Edits to an antibody Fv modelled against a Jonquetella copper chaperone

Target, a copper chaperone from Jonquetella (possibly one domain of it): MGKRVYDVPDMHCEHCKKKIAAALKAAGAGFFGCKVSLEERTVTVSKDEIDVPKVLADTGYTATLRQA

Starting Fv, numbered sequentially along each chain: VH: QVQLKQSGAELMKPGASVKISCKATGYTFTDYYTEWVKQRPGHGLEWIGEIYPGSGYINYNEKFKGKATLTADTSSNTAYMQLSSLTSEDSAVYYCAREGDSDSDYYFSGGMRFWGQGTSVTVSS VL: DIQLTQSPASLSASVGETVTITCRASGNVNDWLAWYQQKQGKSPQLLVYNANNLADGVPSRFSGSGSGTQYSLKINSLQPEDFGNYYCQHYFSRPATFGGGTKLELK

This is the structural model for those sequences.
């Protein structure tokens, strides 16, 4: 399974980025293939077990899987 | 200024257990994964597993489940790895390492940026 | 598990030469690949992360490239301090695995 990219339009600032990153790390997305980009307003993960929309929703952000 | 200081070399008998410590300084211990690696001559480098002290999340290489137990003490900023039921196959240098990140984007997956000095474990025959 | 195959296993070169070490993955690692240098009796040191990003303090003569399943570390104008062992590592999926290593020796 390849990487998955989510659009996170509500990620507007460094504080938003840090909250999102912390939530993803706590869910197991740390060392293994994860990128949180404020410039692109995206979250990229490699780990299939991580429910990015749910993790981000629990932290107050909307994540939408980018279509191929 | 990021430093990982590991406990000293261990000479152990078969069947015993050993606990290796990894003291973190120069960064917020609860914000980063701590990785563990085994190195034997002729067997290369093997990833053992990782722990995220901020939440207690632990992730093991299946090969090391039952052999290695990872813990962290956030009051002392120290990660630990216990190896149980030691055999000669466990004789190795063991490293702890901290994950890296990037300045402009939050790349949690910046490899293993900072390494401890290694702890040699020798299991007698 | 994704396996990494490094080549060559050993390499002799002279100061000033340019060398390339390759790392082939048994499955796509999507640029989540790092390169490390390890000198005798020392801990590994990160050179390159995420395929092509140079770690802080690493000389610009080091560079990483590749994508998918094929990755390379290039060292331009070798210096005496560059001799030692080099390892690739992926962190795309569990378990993270390392290549078998490349020993770079002074000719």
């Amino acid at each position: 399974m390849g990487k998955r990219v989510y659009d996170v339009p509500d990620m507007h600032c460094e504080h938003c980025k840090k909250k999102i990153a912390a939530a993803l790390k706590a869910a197991g997305a740390g060392f293994f293939g994860c990128k949180v980009s404020l410039e692109e307003r995206t979250v990229t993960v490699s780990k299939d077990e991580i429910d990015v929309p749910k993790v981000l929703a629990d932290t107050g952000y909307t994540a939408t899987l980018r279509q191929a | 200024q990021v430093q990982l200081k590991q406990s000293g070399a261990e000479l152990m008998k078969p069947g015993a257990s050993v606990k290796i410590s990894c003291k973190a300084t120069g960064y917020t211990f609860t914000d980063y994964y701590t990785e563990w690696v085994k190195q034997r001559p002729g067997h290369g480098l093997e990833w053992i597993g990782e722990i995220y002290p901020g939440s207690g999340y632990i992730n093991y290489n299946e090969k090391f489940k039952g052999k290695a137990t990872l813990t962290a003490d956030t009051s002392s900023n120290t990660a630990y790895m216990q190896l149980s039921s030691l055999t000669s196959e466990d004789s190795a240098v063991y490293y702890c390492a901290r994950e890296g990140d990037s300045d402009s984007d939050y790349y949690f997956s910046g490899g293993m940026r900072f390494w401890g000095q290694g702890t040699s474990v020798t299991v007698s025959s | 598990d994704i396996q990494l195959t490094q080549s060559p296993a050993s390499l002799s070169a002279s100061v000033g030469e340019t060398v390339t070490i390759t790392c082939r993955a048994s499955g796509n690692v999507n640029d989540w690949l790092a390169w490390y240098q390890q000198k005798q009796g020392k801990s590994p040191q990160l050179l390159v992360y995420n395929a092509n990003n140079l770690a802080d303090g690493v000389p610009s003569r080091f560079s990483g490239s590749g994508s998918g399943t094929q990755y390379s570390l290039k060292i331009n104008s070798l210096q005496p301090e560059d001799f030692g062992n080099y390892y690739c590592q992926h962190y795309f999926s569990r378990p993270a695995t390392f290549g078998g290593g490349t020993k770079l020796e002074l000719k």

All structures and binding outcomes described here were computed, not measured.

1. The first candidate combined heavy-chain Y52D and Y106S. Y52 had packed against target K25 and A26, and Y106 had shared a backbone hydrogen bond with target V36. In this variant, the predicted interaction was weakened, and the starting design was kept. D52 only grazed K25 and A26, S106 lay against target K35, and hydrogen bonds from heavy-chain E99 and S109 to the target F31 backbone disappeared. Either edit could have loosened the fit.

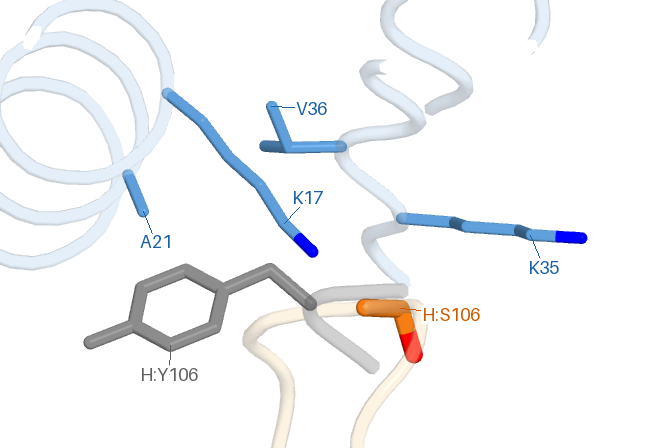
Heavy-chain Y106S, with the old side chain in gray, the new one in orange, and target K17, A21, K35 and V36 in blue. The close-ups each come from a single predicted structure, whose polar contacts are dashed; the text goes by what most predictions agree on, which may be fewer bonds.

2. Heavy-chain S104D was paired with light-chain R94I. S104 had made no steady contact, while R94 had sat near the like-charged target K47. The variant kept its predicted affinity and was not adopted. D104 brushed target K17, and I94 packed against target F32. Removing the charge repulsion apparently offered little in this pairing.

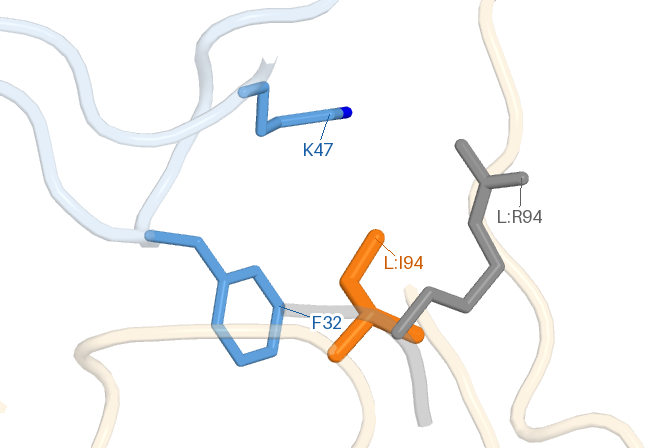
Light-chain R94I with target F32 and K47.

3. This candidate carried heavy-chain Y33S and N59Y. Y33 had covered target K25, G28 and G30 and hydrogen-bonded to the K25 backbone; N59 had grazed target F32 and K47. Predicted binding was impaired, and the edits were dropped. S33 scarcely reached target F31, and Y59 rested on target E49. Serine was probably too short to replace a ring lying across the end of the target helix and the adjoining loop.

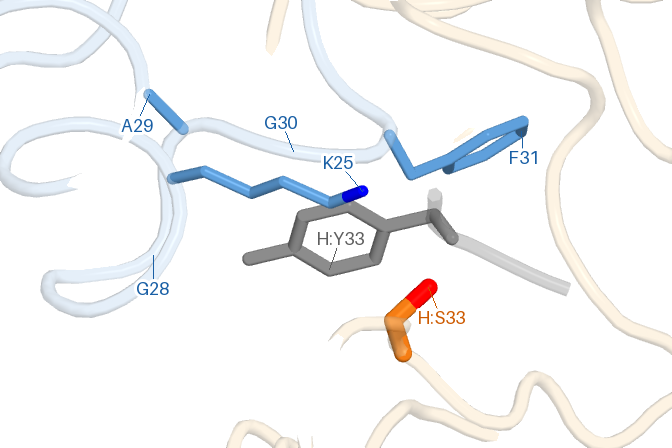
Heavy-chain Y33S with target K25, G28, G30 and F31.

4. Heavy-chain Y33R replaced the same ring over target K25, G28 and G30, and light-chain S93Y replaced a serine that had brushed target F32. The predicted interaction was greatly weakened, and neither edit was kept. The complex could not be modelled reliably, so no contacts were available to explain the result.

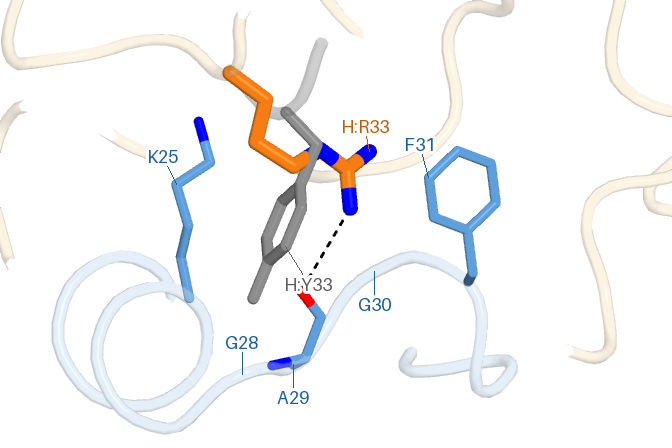
Heavy-chain Y33R with target K25, G28, G30 and F31.

5. Heavy-chain T34I, at a position without steady target contact, accompanied light-chain R94K, near target K47. The variant retained its predicted affinity, and the starting design stood. I34 remained uninvolved, while K94 packed against target F32. Heavy-chain E50 gained a hydrogen bond to the target F31 backbone as heavy-chain E99 lost one, so gains and losses may have balanced.

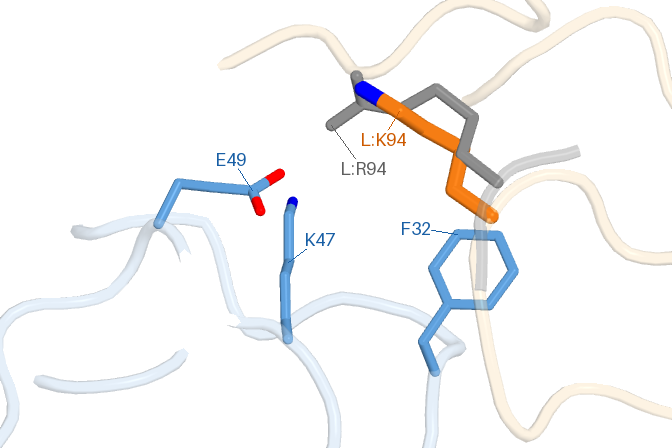
Light-chain R94K with target F32, K47 and E49.

6. The next edits were heavy-chain Y57F and Y106N. Y57 had rested on target G28, and Y106 had paired with the backbone of target V36. Predicted binding was improved, making this the best design so far. F57 spread across target A26, A27 and G28, while N106 packed against target S37 and hydrogen-bonded to it. A nonpolar ring plausibly suited the alanines ending the helix, and an amide the strand's serine, although their contributions were not separated.

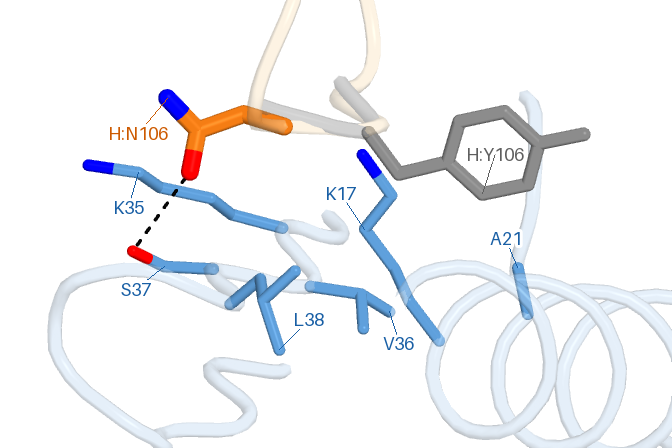
Heavy-chain Y106N with target K17, K35, V36 and S37.

7. Heavy-chain Y33S and S55T were made on this new background. Y33 had engaged target K25, G28 and G30, and S55 had touched target A26. The predicted interaction was much weakened, and both edits were discarded. T55 preserved the A26 contact, but S33 only skimmed target G30 and F31. Loss of the tyrosine's packing and hydrogen bond was the likelier cause.

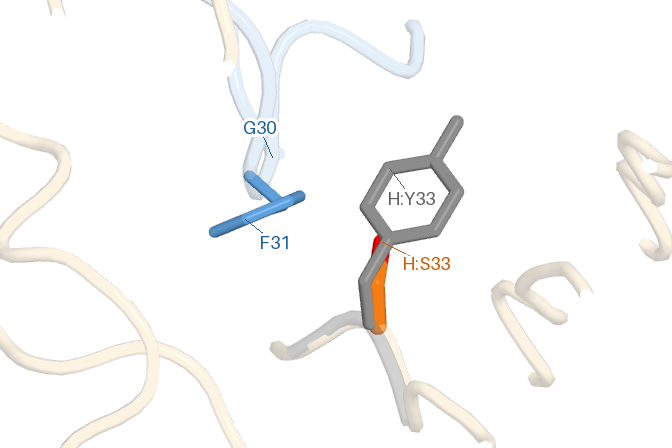
Heavy-chain Y33S with target G30 and F31, the old binder superimposed on the new pose.

8. Light-chain W32T and F92N replaced two aromatic residues. W32 had lain on target G33, and F92 had packed against target S46 while hydrogen-bonding to it through the backbone. The variant lost predicted affinity and was set aside. Both new residues made only glancing contacts. A new salt bridge between heavy-chain D105 and target K17 apparently did not compensate for the lost packing.

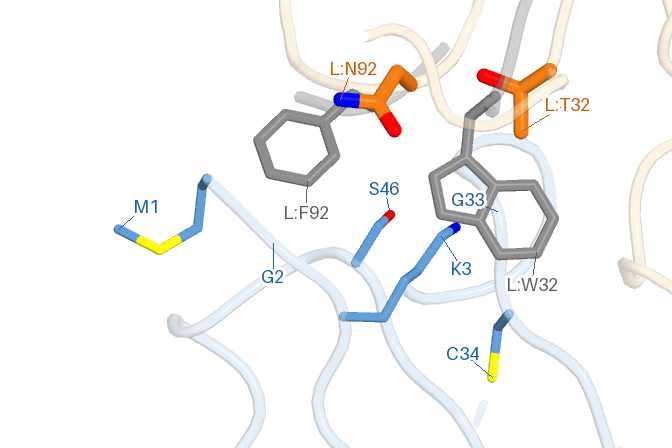
Light-chain F92N and W32T with target K3, G33, C34 and S46.

9. This candidate carried light-chain Y91F and F92L. Y91 had packed against target F31 and paired with the backbone of target G33; F92 had contacted target S46. Binding was predicted to be impaired, and the edits were not retained. F91 and L92 reproduced those contacts, although heavy-chain S109 lost its hydrogen bond to the F31 backbone. Contacts at the edited positions did not explain the decline.

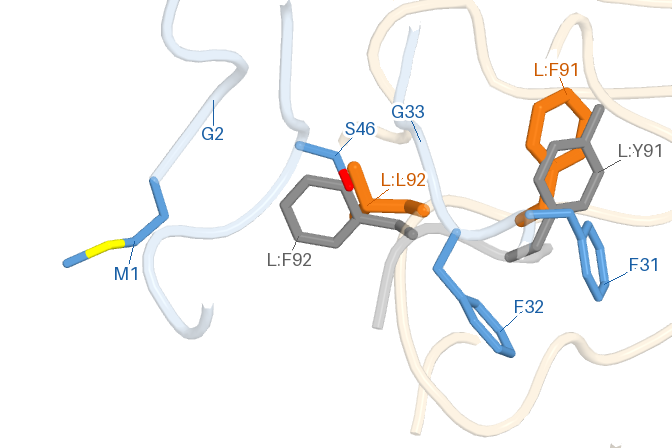
Light-chain F92L and Y91F with target F31, F32, G33 and S46.

10. Heavy-chain F57N was combined with light-chain A96W. F57 had covered target A26 to G28, and A96 had touched target F31 and F32. The modelled interaction was sharply weakened, and the candidate was rejected. N57 made only faint contacts. W96 packed against F31 alone, and heavy-chain W47 and E50 lost contact with F32. Lost packing at the helix end and crowding around the target phenylalanines may both have contributed.

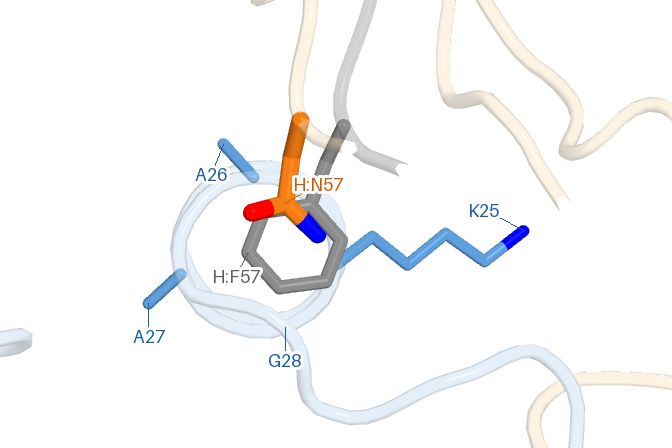
Heavy-chain F57N with target K25, A26, A27 and G28.

11. Heavy-chain E35Y and G111S both lay near target F31, which E35 had packed against and G111 had grazed. The variant lost predicted affinity and was not carried forward. Y35 still met F31, but S111 had no steady contact. Heavy-chain W47 and E50 left target F32, and heavy-chain S109 lost its hydrogen bond to F31, suggesting that added bulk had rearranged the pocket.

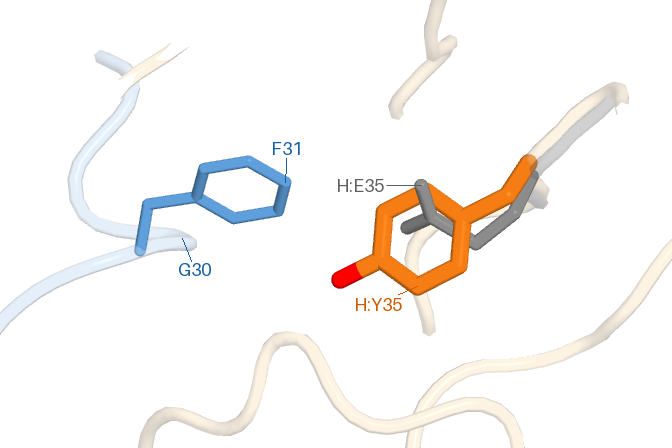
Heavy-chain E35Y with target G30 and F31, the old binder superimposed on the new pose.

12. Heavy-chain Y33W enlarged the ring over target K25, G28 and G30, while heavy-chain G111P replaced the glycine bordering target F31. Predicted binding was severely impaired, and the pair was dropped. W33 kept the packing, extended it to target A29, and hydrogen-bonded to the backbone of A29 instead of K25. P111 made no steady contact. These contacts did not account for so large a loss; proline may have strained the CDR-H3 backbone.

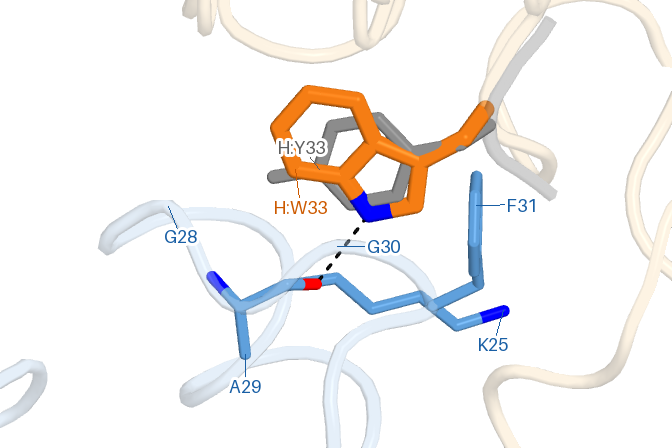
Heavy-chain Y33W with target K25, G28, A29 and G30.

13. Heavy-chain D31Y and D105G removed two acidic side chains. The D31 backbone had hydrogen-bonded to target K25; D105 had paired with the backbone of target L38, close to the like-charged target E39. The predicted interaction was preserved, and the best design so far remained in place. Y31 kept the K25 bond, which required no particular side chain. The G105 backbone bonded to target K17, perhaps an even exchange.

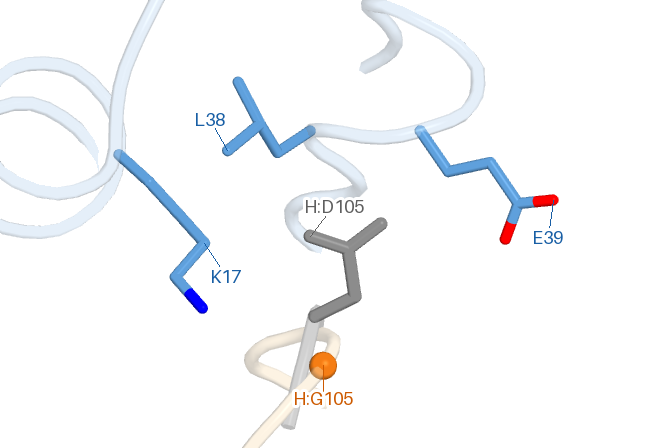
Heavy-chain D105G with target K17, L38 and E39.

14. Heavy-chain Y33W was next paired with heavy-chain F108Y. Y33 had hydrogen-bonded to the target K25 backbone, and F108, in this background, had rested on target K35. The variant lost predicted affinity and was discarded. Both new rings kept the previous packing, but W33 lacked the hydrogen bond. That loss may have mattered, although a cost from the added hydroxyl of Y108 could not be excluded.

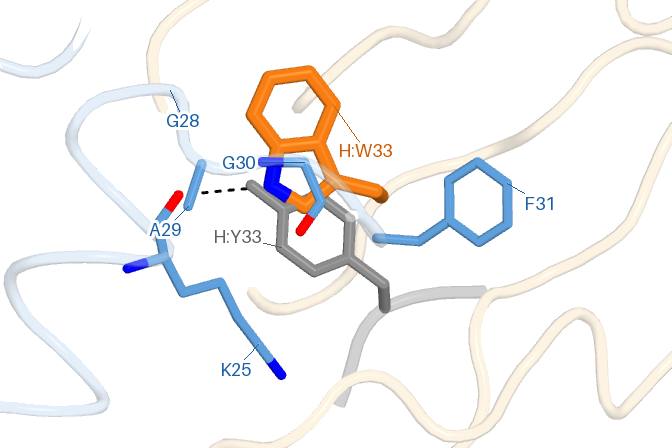
Heavy-chain Y33W with target K25, G28, G30 and F31.

15. This candidate combined heavy-chain Y52L and G111R. Y52 had lain against target K25 and A26, and G111 had skimmed target F31. Predicted binding was strongly impaired, and neither edit was kept. L52 and R111 made only marginal contacts, heavy-chain S55 left A26, and heavy-chain S109 lost its hydrogen bond to F31. Leucine probably covered the helix less well than a flat ring, and arginine may have disturbed CDR-H3.

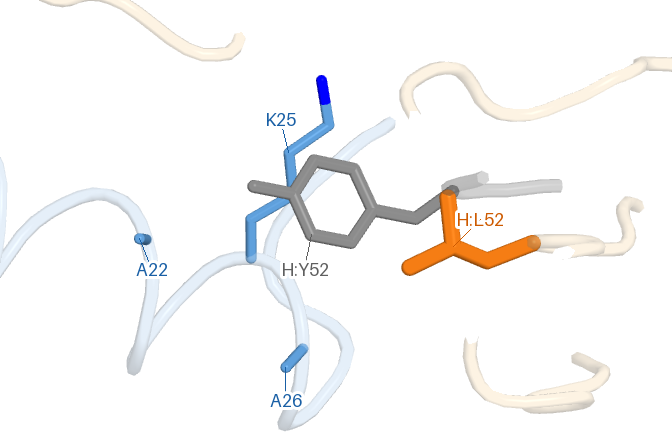
Heavy-chain Y52L with target A22, K25 and A26.

16. Heavy-chain Y107R and F108I altered neighboring CDR-H3 residues. Y107 had touched target A21 and paired with the backbone of target V36, while F108 had rested on target K35. The variant gained predicted affinity and became the best design so far. R107 packed against K35 despite their like charges. I108 contacted target K25, G30, C34 and V36 and formed a backbone hydrogen bond with C34, much as F108 had in the starting design. Seating a branched hydrophobic residue between helix and strand may have outweighed the repulsion, but neither edit was tested alone.

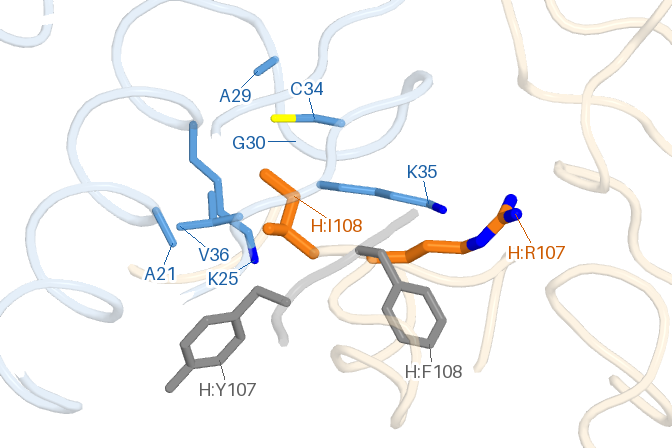
Heavy-chain F108I and Y107R with target A21, K25, G30, C34, K35 and V36.

17. Heavy-chain D105G and G111W were introduced into that design, in which D105 had formed a salt bridge with target K35 and G111 had grazed target F31. The predicted interaction was greatly weakened, and the edits were dropped. G105 lost the salt bridge, W111 still scarcely touched F31, and heavy-chain E50 left target F32. Since D105G had been tolerated in candidate 13, the bulky tryptophan was a plausible cause, although the salt bridge may also have mattered here.

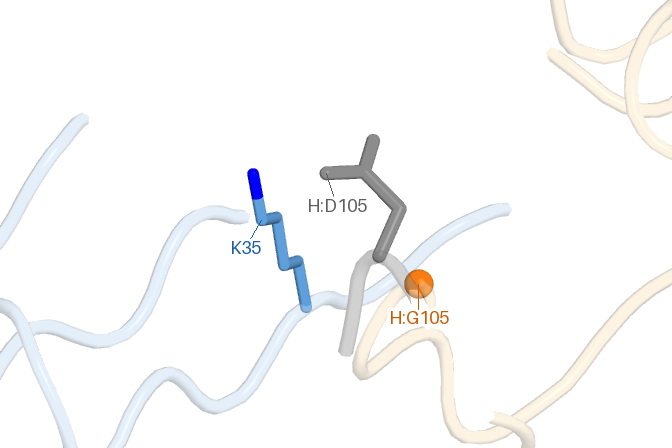
Heavy-chain D105G with target K35.

18. Light-chain S93H and R94V changed CDR-L3. S93 had brushed target F32, while R94 had packed against it and hydrogen-bonded to the target G28 backbone. Predicted binding was improved, and both edits were kept. H93 reached target M1, and V94 stayed on F32. Hydrogen bonds appeared between heavy-chain N59 and target K47, and between the heavy-chain I108 backbone and target K25. Because the similar R94I had brought no gain in candidate 2, the benefit may have depended on H93, valine's smaller size or the changed background.

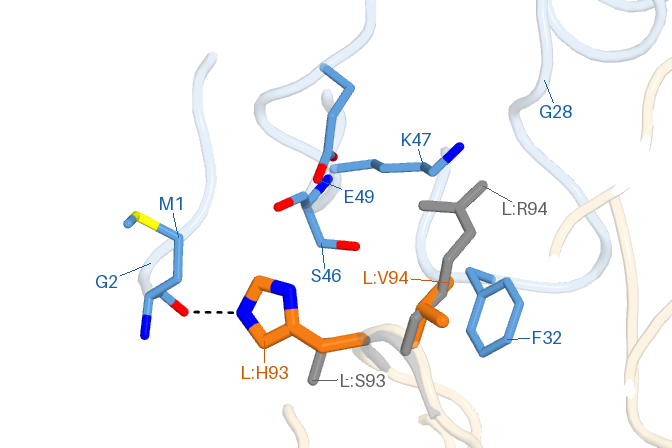
Light-chain R94V and S93H with target M1, G28, F32 and K47.

Candidate 18 was the best design overall and was predicted to bind far better than the starting Fv. It carried heavy-chain Y57F, Y106N, Y107R and F108I and light-chain S93H and R94V, and its interface was modelled with confidence.

Final sequence: VH: QVQLKQSGAELMKPGASVKISCKATGYTFTDYYTEWVKQRPGHGLEWIGEIYPGSGFINYNEKFKGKATLTADTSSNTAYMQLSSLTSEDSAVYYCAREGDSDSDNRISGGMRFWGQGTSVTVSS VL: DIQLTQSPASLSASVGETVTITCRASGNVNDWLAWYQQKQGKSPQLLVYNANNLADGVPSRFSGSGSGTQYSLKINSLQPEDFGNYYCQHYFHVPATFGGGTKLELK

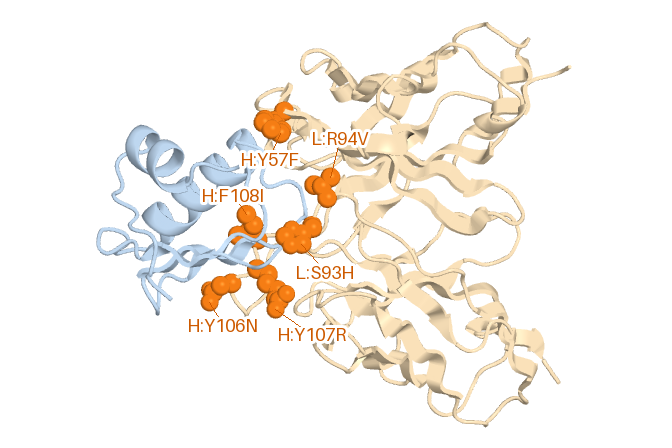
The final complex, with the target in pale blue, the binder in pale orange and side chains differing from the start as orange spheres.

Because edits came in pairs, preferences at single positions remained inferences. The predictions favored a largely aromatic pocket around target F31 and F32, lined by heavy-chain E35, W47, E50, S109 and M112 and light-chain Q89, Y91, V94 and A96. Beside it, aromatic light-chain W32 and F92 covered target G33 and S46. Along target K25 to G30, the favored residues were tyrosines at heavy-chain 33 and 52 and phenylalanine at 57, with heavy-chain E99 supplying a salt bridge to K25. Against the target strand from C34 to S37, the predictions favored an amide at heavy-chain 106 and a branched hydrophobic residue at 108, alongside R107, with backbone hydrogen bonds securing the loop.

The predictions disfavored candidates that replaced heavy-chain Y33, even with another aromatic residue, or removed the rings at heavy-chain 52 and 57 or light-chain 32 and 92. They also disfavored added bulk at heavy-chain 35 or light-chain 96. Every candidate that replaced heavy-chain G111 lost predicted affinity, suggesting that this glycine was worth keeping despite its minimal contact with the target.